Designing a helical minibinder for a ribosomal protein acetyltransferase

A protein surface that mixes aromatic rings with acidic side chains sets a binder two chemical tasks. It must cover the rings with nonpolar groups, and it must do so without cutting the nearby carboxylates off from water or from other polar partners. The site considered here, on the [ribosomal protein bS18]-alanine N-acetyltransferase of Absicoccus, is such a surface. None of the binders described has been made or assayed, and all structures and binding effects are predictions.

Target sequence: MMLVDDKKANVLANFESQCFLDAWTKEQIESEFQNNPFFHAWMTKEGYAFVWEAYEQAELVRIGILPTYRKQGYAHRLLIECMVHAKQAGCETMTLEVRVSNIPAIRLYEMCGFIKSHCSKHHYQDGEDAWIMICEL

Starting binder sequence: MSEKRKEFLEEAIELAKEKYKEFVEKQGDNEIIKKIKEMFEEAISLFEEVLENPKANLREAIHALVKFNKSIAAN

Computed backbone of the complex, before any changes:
Amino acid sequence: MMLVDDKKANVLANFESQCFLDAWTKEQIESEFQNNPFFHAWMTKEGYAFVWEAYEQAELVRIGILPTYRKQGYAHRLLIECMVHAKQAGCETMTLEVRVSNIPAIRLYEMCGFIKSHCSKHHYQDGEDAWIMICEL
Amino acid sequence: MSEKRKEFLEEAIELAKEKYKEFVEKQGDNEIIKKIKEMFEEAISLFEEVLENPKANLREAIHALVKFNKSIAAN
Repeated sequence: MMLVDDKKANVLANFESQCFLDAWTKEQIESEFQNNPFFHAWMTKEGYAFVWEAYEQAELVRIGILPTYRKQGYAHRLLIECMVHAKQAGCETMTLEVRVSNIPAIRLYEMCGFIKSHCSKHHYQDGEDAWIMICEL
Repeated sequence: MSEKRKEFLEEAIELAKEKYKEFVEKQGDNEIIKKIKEMFEEAISLFEEVLENPKANLREAIHALVKFNKSIAAN
């Protein structure tokens, strides 16, 4: 797992487009690098993650595994590595948001030690609720 | 409250104030300034709450600050 900078914004946008219908654009990713001091972008051959690390609190904002590498444990390994880094940086918890319908992702997060904290109603643009999940690091 | 946490919060407030002042000095569109002012005031208020009460919601403050910073950059 390698920490990357804005030079990888094109590659990250390409990974995003392979993972999400509502993919972040290159410009949105560049804005994170330039305007969000808490933003960290991590890359592997198989995928990427976006994590905010703000003093004692981390947030997993995005995680994606390229289609050909899915269901091989890469998401779990990448997330664990992000959690280890956040802990070493001084974070005490990690939070995330996940669509209530995304059962495979919820299972993955529970396997990594996340628990559901509360439901955020009408969280997404299409009106779907989100689980807010939290893990102690 | 740790000294590092207090320093972080105070620095975040100061930087936001500087960015807002510079933005207002450059921006001529009153409707854009009004929108940015609301985001600025929300971010400052949330950070001031965290300074006064260590149990206040730091996550909410961080999100408001990031939203403000992005809006400045987009306008």

On the target, the aromatic residues are W52, in a strand, and F38 and Y55, in loops. Around them lie the acidic E32, E56, E59 and E97 and the amides N35, N36 and Q57. The 75-residue binder approaches mainly with its third helix, in which I62, H63, L65 and V66 meet the region of F38 and W52, while R59, N69 and K70 make polar contacts. Nearer the binder's N terminus, S2 and R5 reach the target loop carrying Y55 and E56, and F8 lies against F38. All mutations are in the binder. Each mutant is built from, and compared with, the current lead, which at first is the starting design.

1. The mutant I62F/A73T is a poorer predicted binder than the starting design. In helix 3, I62 fits against the target's F38, W52 and A54, whereas A73 only grazes N35. The mutant cannot be placed on the target with confidence, so its contacts are unknown. A phenyl ring may be too bulky for the space between two target aromatics, but the threonine, which is less suited to a helix than alanine, could also contribute.

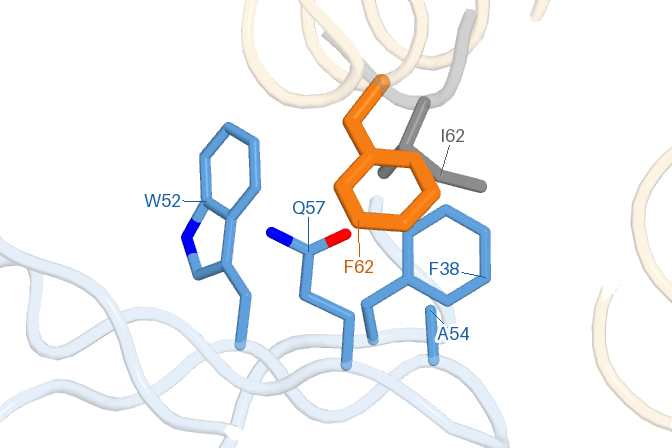
The I62F mutation beside target F38, W52, A54 and Q57, with the old side chain in gray, the new one in orange and target residues in blue. Here and below, any dashes link polar atoms that lie close in one sampled model; the text goes by what most predictions agree on, which may be fewer bonds.

2. R59N/N69G brings a large predicted loss. Binder R59 forms salt bridges with target E59 and E97 and a backbone hydrogen bond to Q57, and N69 hydrogen-bonds to the backbone of target N35. No reliable complex emerges for the mutant. Asparagine is too short and too neutral to replace arginine between two carboxylates, while glycine removes a hydrogen-bonding side chain and tends to loosen a helix. Either mutation could account for the result.

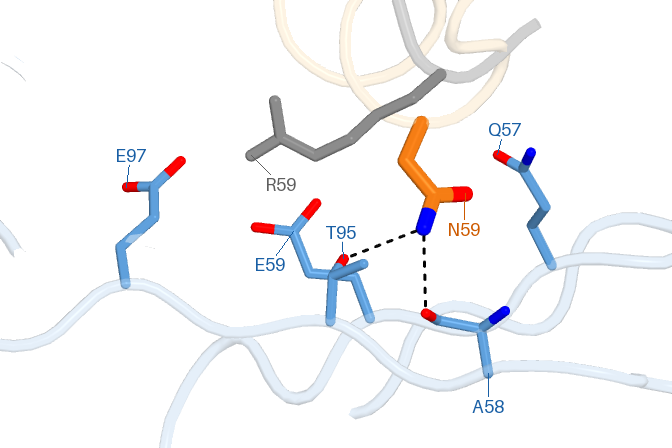
R59N with target Q57, A58, E59, T95 and E97.

3. For R59I/V66I, the predicted effect is negative, and the binding mode is uncertain. Isoleucine at 59 cannot pair with the target's E59 and E97. At 66, it adds a carbon to a valine already in contact with target N36, F38 and W52. Loss of the positive charge is a plausible cause, shared with the previous mutant, although position 59 is not changed alone in either case.

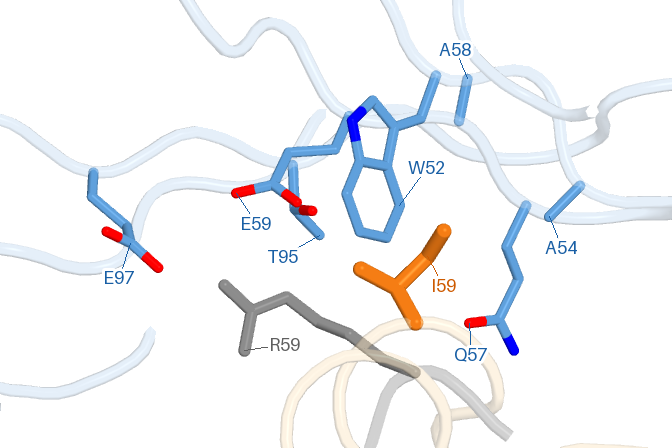
R59I among target W52, A54, Q57, E59, T95 and E97.

4. R5K/F68L gives a predicted gain. In helix 1, R5 lies against target Y55 and E56 and forms a salt bridge with the latter. Lysine preserves these contacts, and the residue now also makes a backbone hydrogen bond to Y55. Position 68, in helix 3, has no consistent contact with the target as either phenylalanine or leucine. The new hydrogen bond is the visible difference, but an indirect effect of L68 on the binder's fold cannot be excluded. This mutant becomes the current lead, with both mutations retained.

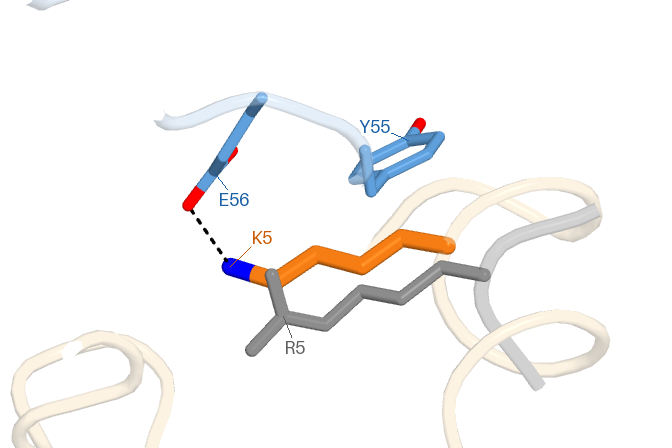
R5K next to target Y55 and E56.

5. A large predicted loss follows from L58F/K70E. In the current lead, L58 of helix 3 rests against target E56 and Q57, and K70 forms a salt bridge with target E32. The mutant's position on the target is poorly defined. Reversing the charge at 70 would set one carboxylate against another, which is a likely source of repulsion. The larger ring at 58 may also fit badly, and the two effects cannot be separated.

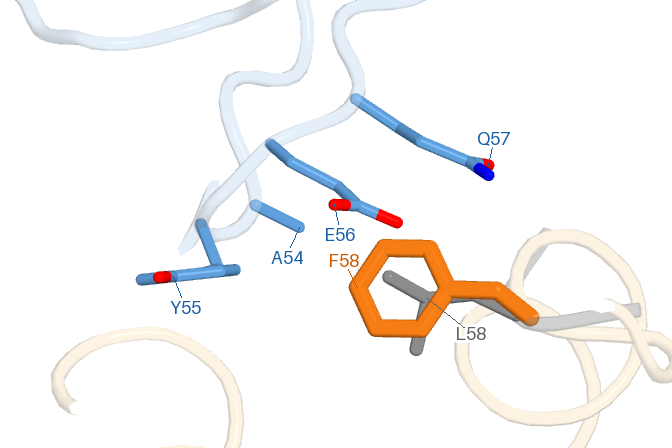
L58F near target A54, Y55, E56 and Q57, with the mutant superimposed on the pose of the earlier design.

6. The single mutant A12M is a better predicted binder. A12, in helix 1, makes no lasting contact with the target, but the longer, flexible methionine reaches target F38. It joins binder F8, I62, L65 and V66 around that ring, and probably helps by burying more of its nonpolar surface. The gain comes even though binder K4 loses its packing against Y55 and K5 its packing against E56; the K5 salt bridge survives. The current lead now carries R5K/A12M/F68L.

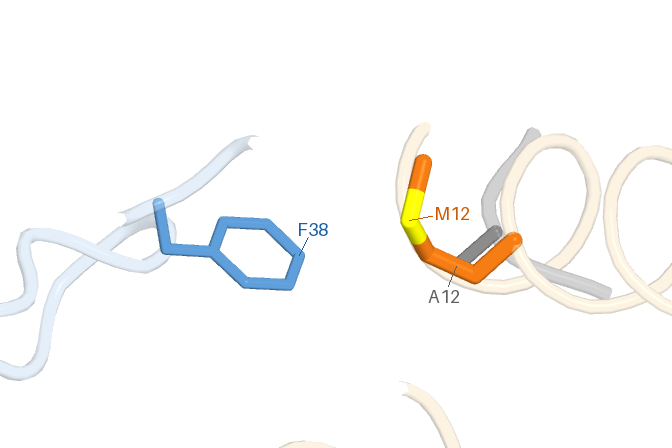
A12M and target F38.

7. With I62L, the predicted effect is strongly negative. The original isoleucine touches target F38, W52 and A54, whereas the leucine mutant yields no dependable binding geometry. The two side chains are isomers of similar hydrophobicity, but isoleucine branches at the beta carbon and leucine one atom farther out. Since nothing else is changed, the result suggests that this part of the target selects for shape as well as nonpolar character.

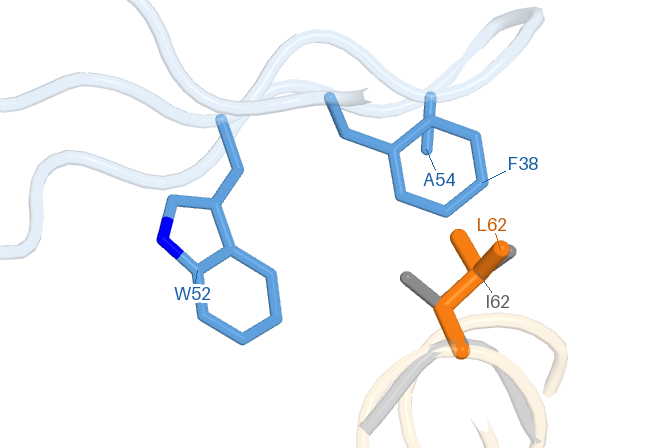
I62L with target F38, W52 and A54, the mutant being overlaid on the earlier design's pose.

8. K4Y/L58S is a much poorer predicted binder. K4, in helix 1, now only brushes target Y55, while L58 lies against Q57. The model gives no trustworthy arrangement from which to read new contacts. Serine would give up most of the leucine's packing surface, which seems the likelier cause, though tyrosine introduces a bulky ring near the target loop and may share responsibility.

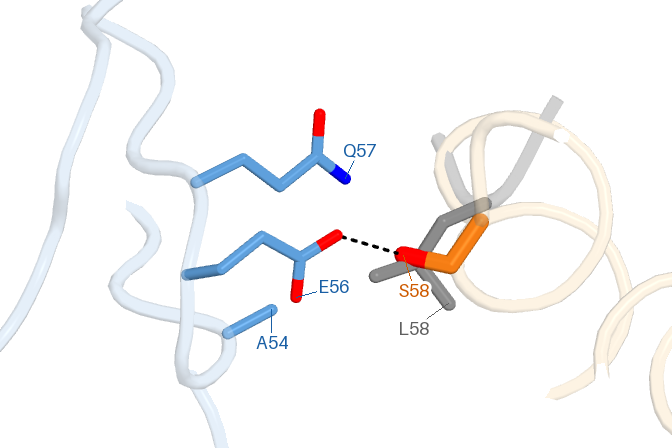
L58S close to target A54, E56 and Q57.

9. V66N/A73L produces a large predicted loss and leaves the complex ill defined. V66 normally sits against target N36, F38 and W52. Asparagine there would press a polar amide against two aromatic rings, presumably at a cost in lost hydration. A73 is at the fringe of the interface, near target N35, and the separate effect of enlarging it to leucine is unknown.

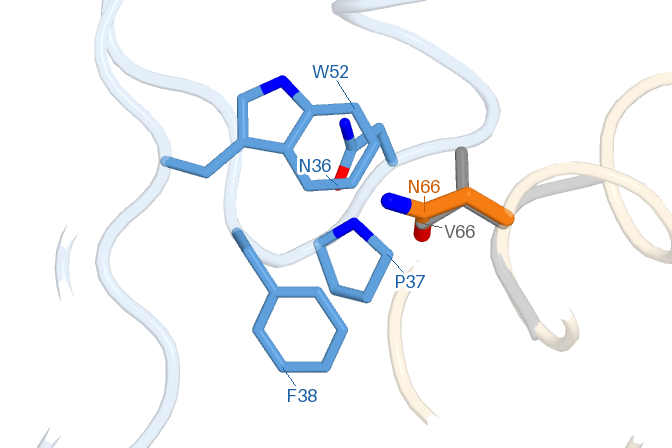
V66N beside target N36, P37, F38 and W52, with the mutant placed in the earlier design's pose.

10. The predicted effect of K5V/I62M is strongly negative. Here the new contacts can be examined. M62 meets the same target residues as isoleucine does, namely F38, W52 and A54. V5 lies against Y55 and E56, but the salt bridge to E56 and the backbone hydrogen bond to Y55 are gone, as is the hydrogen bond from binder S2 to Y55. These losses point toward position 5, although keeping the same neighbors does not prove that methionine fits equally well at 62.

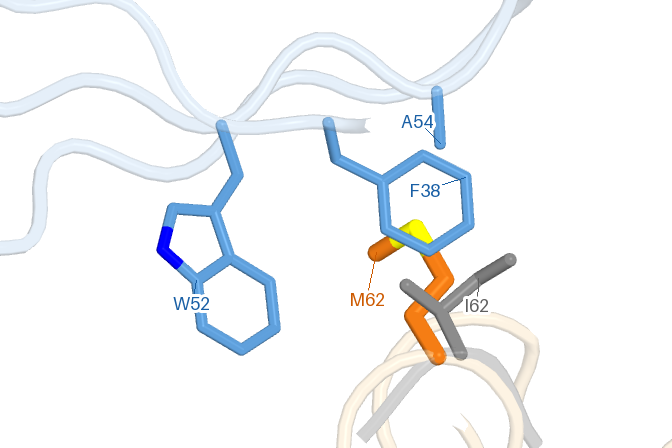
I62M against target F38, W52 and A54.

11. H63A/A73G also shows a large predicted loss. H63, in helix 3, does two jobs, resting its ring against target W52 and hydrogen-bonding to target E59. Alanine keeps only a faint contact with W52 and cannot form the hydrogen bond. Position 73 remains marginal to N35 as glycine. The removal of the histidine is therefore the more evident explanation, with some fraying of the helix end by glycine also possible.

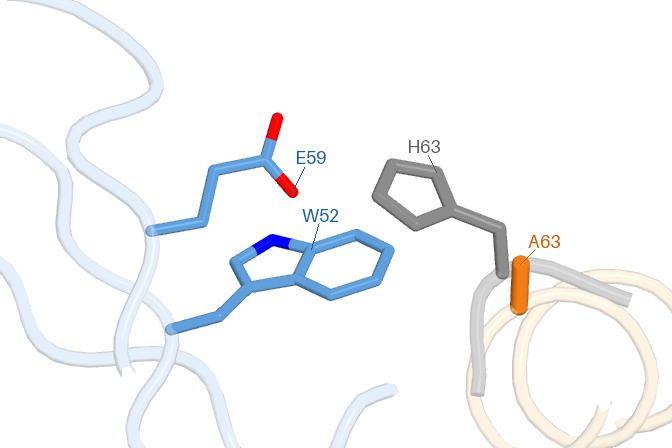
H63A with target W52 and E59.

12. K5V alone makes a far poorer predicted binder. The lysine's salt bridge to target E56 is impossible for valine, and its contacts with Y55 cannot be confirmed because the mutant has no well-supported docking position. As both arginine and lysine pair with E56, a long, positively charged side chain appears to be what this position needs. This mutation is also sufficient to explain the loss in mutant 10, so the effect of I62M remains open.

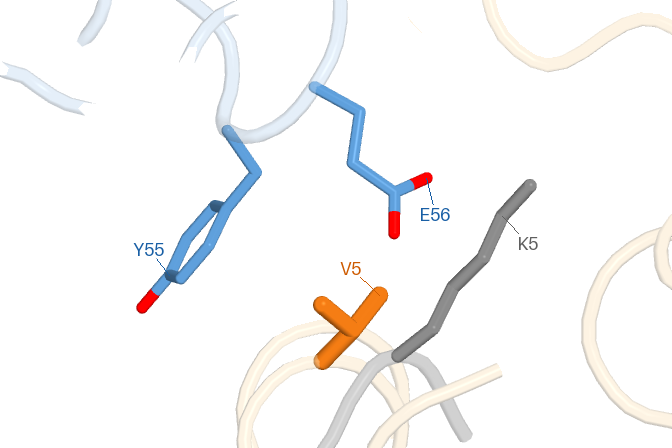
K5V next to target Y55 and E56.

13. For V66H, the result is a large predicted loss. The compact valine is replaced by a larger, polar ring where the binder meets target N36, F38 and W52, and the placement of the binder becomes unreliable. Crowding or burial of polar atoms may be responsible. Together with the asparagine and isoleucine mutants, each of which carries a second mutation, this suggests a preference for a small nonpolar side chain.

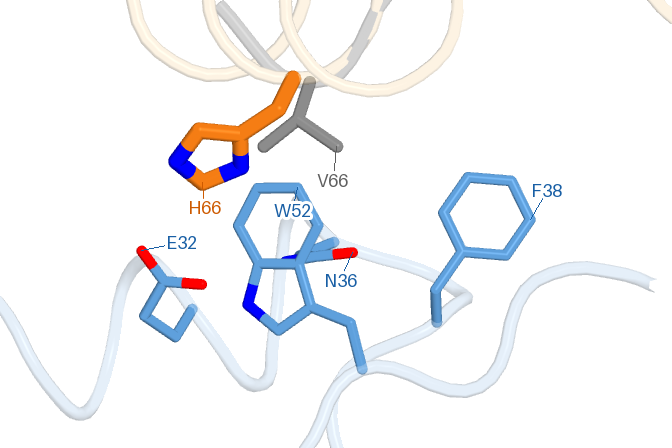
V66H among target E32, N36, F38 and W52, with the mutant superimposed on the earlier pose.

14. K4M leaves predicted binding essentially unchanged. Both lysine and methionine make only glancing contact with target Y55, so the charge at this position seems to matter little. The contrast with K5, one residue away, shows how much the value of a lysine depends on having a partner. The current lead keeps K4.

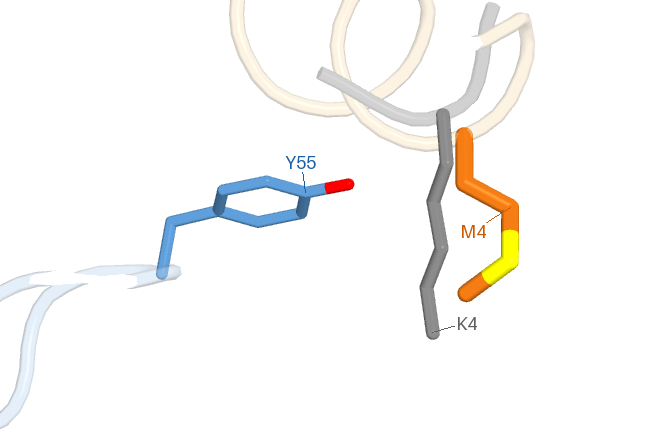
K4M near target Y55.

15. K4F/H63M has a strongly negative predicted effect, with no convincing model of the complex. Methionine at 63 could offer nonpolar surface to target W52, but it cannot reproduce the histidine's hydrogen bond to target E59. That bond is the more probable casualty, in keeping with mutant 11. However, the tolerance of methionine at the peripheral position 4 does not establish that phenylalanine is harmless there.

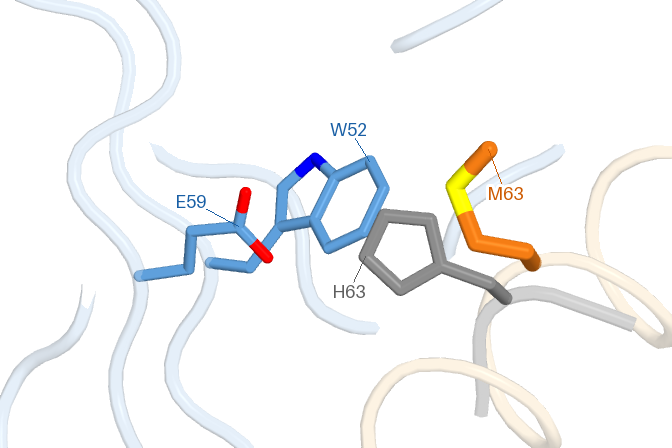
H63M beside target W52 and E59.

16. N30E/A43V gives a large predicted gain. Both positions are in helix 2, and neither has a persistent contact with the target before or after mutation. At the interface, binder R59 loses its backbone hydrogen bond to Q57 but keeps both salt bridges. The contacts thus do not explain the gain. The mutations may stabilize the binder or adjust how its helices sit together, and neither can be credited individually. This mutant becomes the current lead.

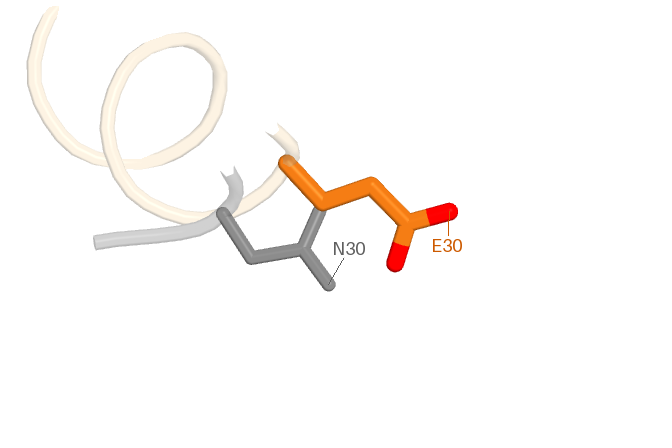
N30E, with no target residue near enough to be drawn.

The best design overall is R5K/A12M/N30E/A43V/F68L. It is a much better predicted binder than the starting design, and its interface is modelled with confidence.

Final binder sequence: MSEKKKEFLEEMIELAKEKYKEFVEKQGDEEIIKKIKEMFEEVISLFEEVLENPKANLREAIHALVKLNKSIAAN

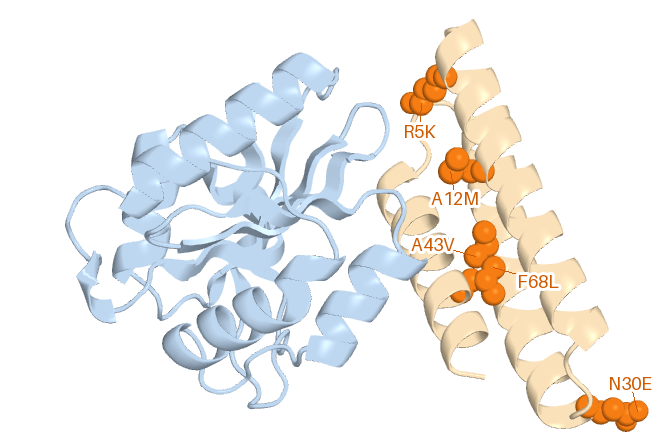
The final complex, with the target in pale blue, the binder in pale orange and the side chains that differ from the starting design as orange spheres.

For this target, the predictions favor a closely fitted nonpolar core around F38 and W52. On the binder, that means beta-branched isoleucine at 62 and compact valine at 66, supported by F8, L65 and a methionine at 12 long enough to reach F38. They also favor a polar partner for each neighboring acid: binder K5 for target E56, R59 for E59 and E97, H63 for E59, and K70 for E32. Binder S2, L58 and N69 complete the rim at target Y55, Q57 and N35, respectively.

The clearest mutations to avoid, each a large predicted loss on its own, are leucine at 62, histidine at 66 and valine at 5. Double mutants argue, less directly, against removing the charge at 59, replacing the histidine at 63, reversing the charge at 70 or changing the size of L58. Position 4 accepts methionine without predicted benefit. Finally, the predictions favor E30 and V43 as a pair, so positions away from the interface deserve attention along with those that touch the target.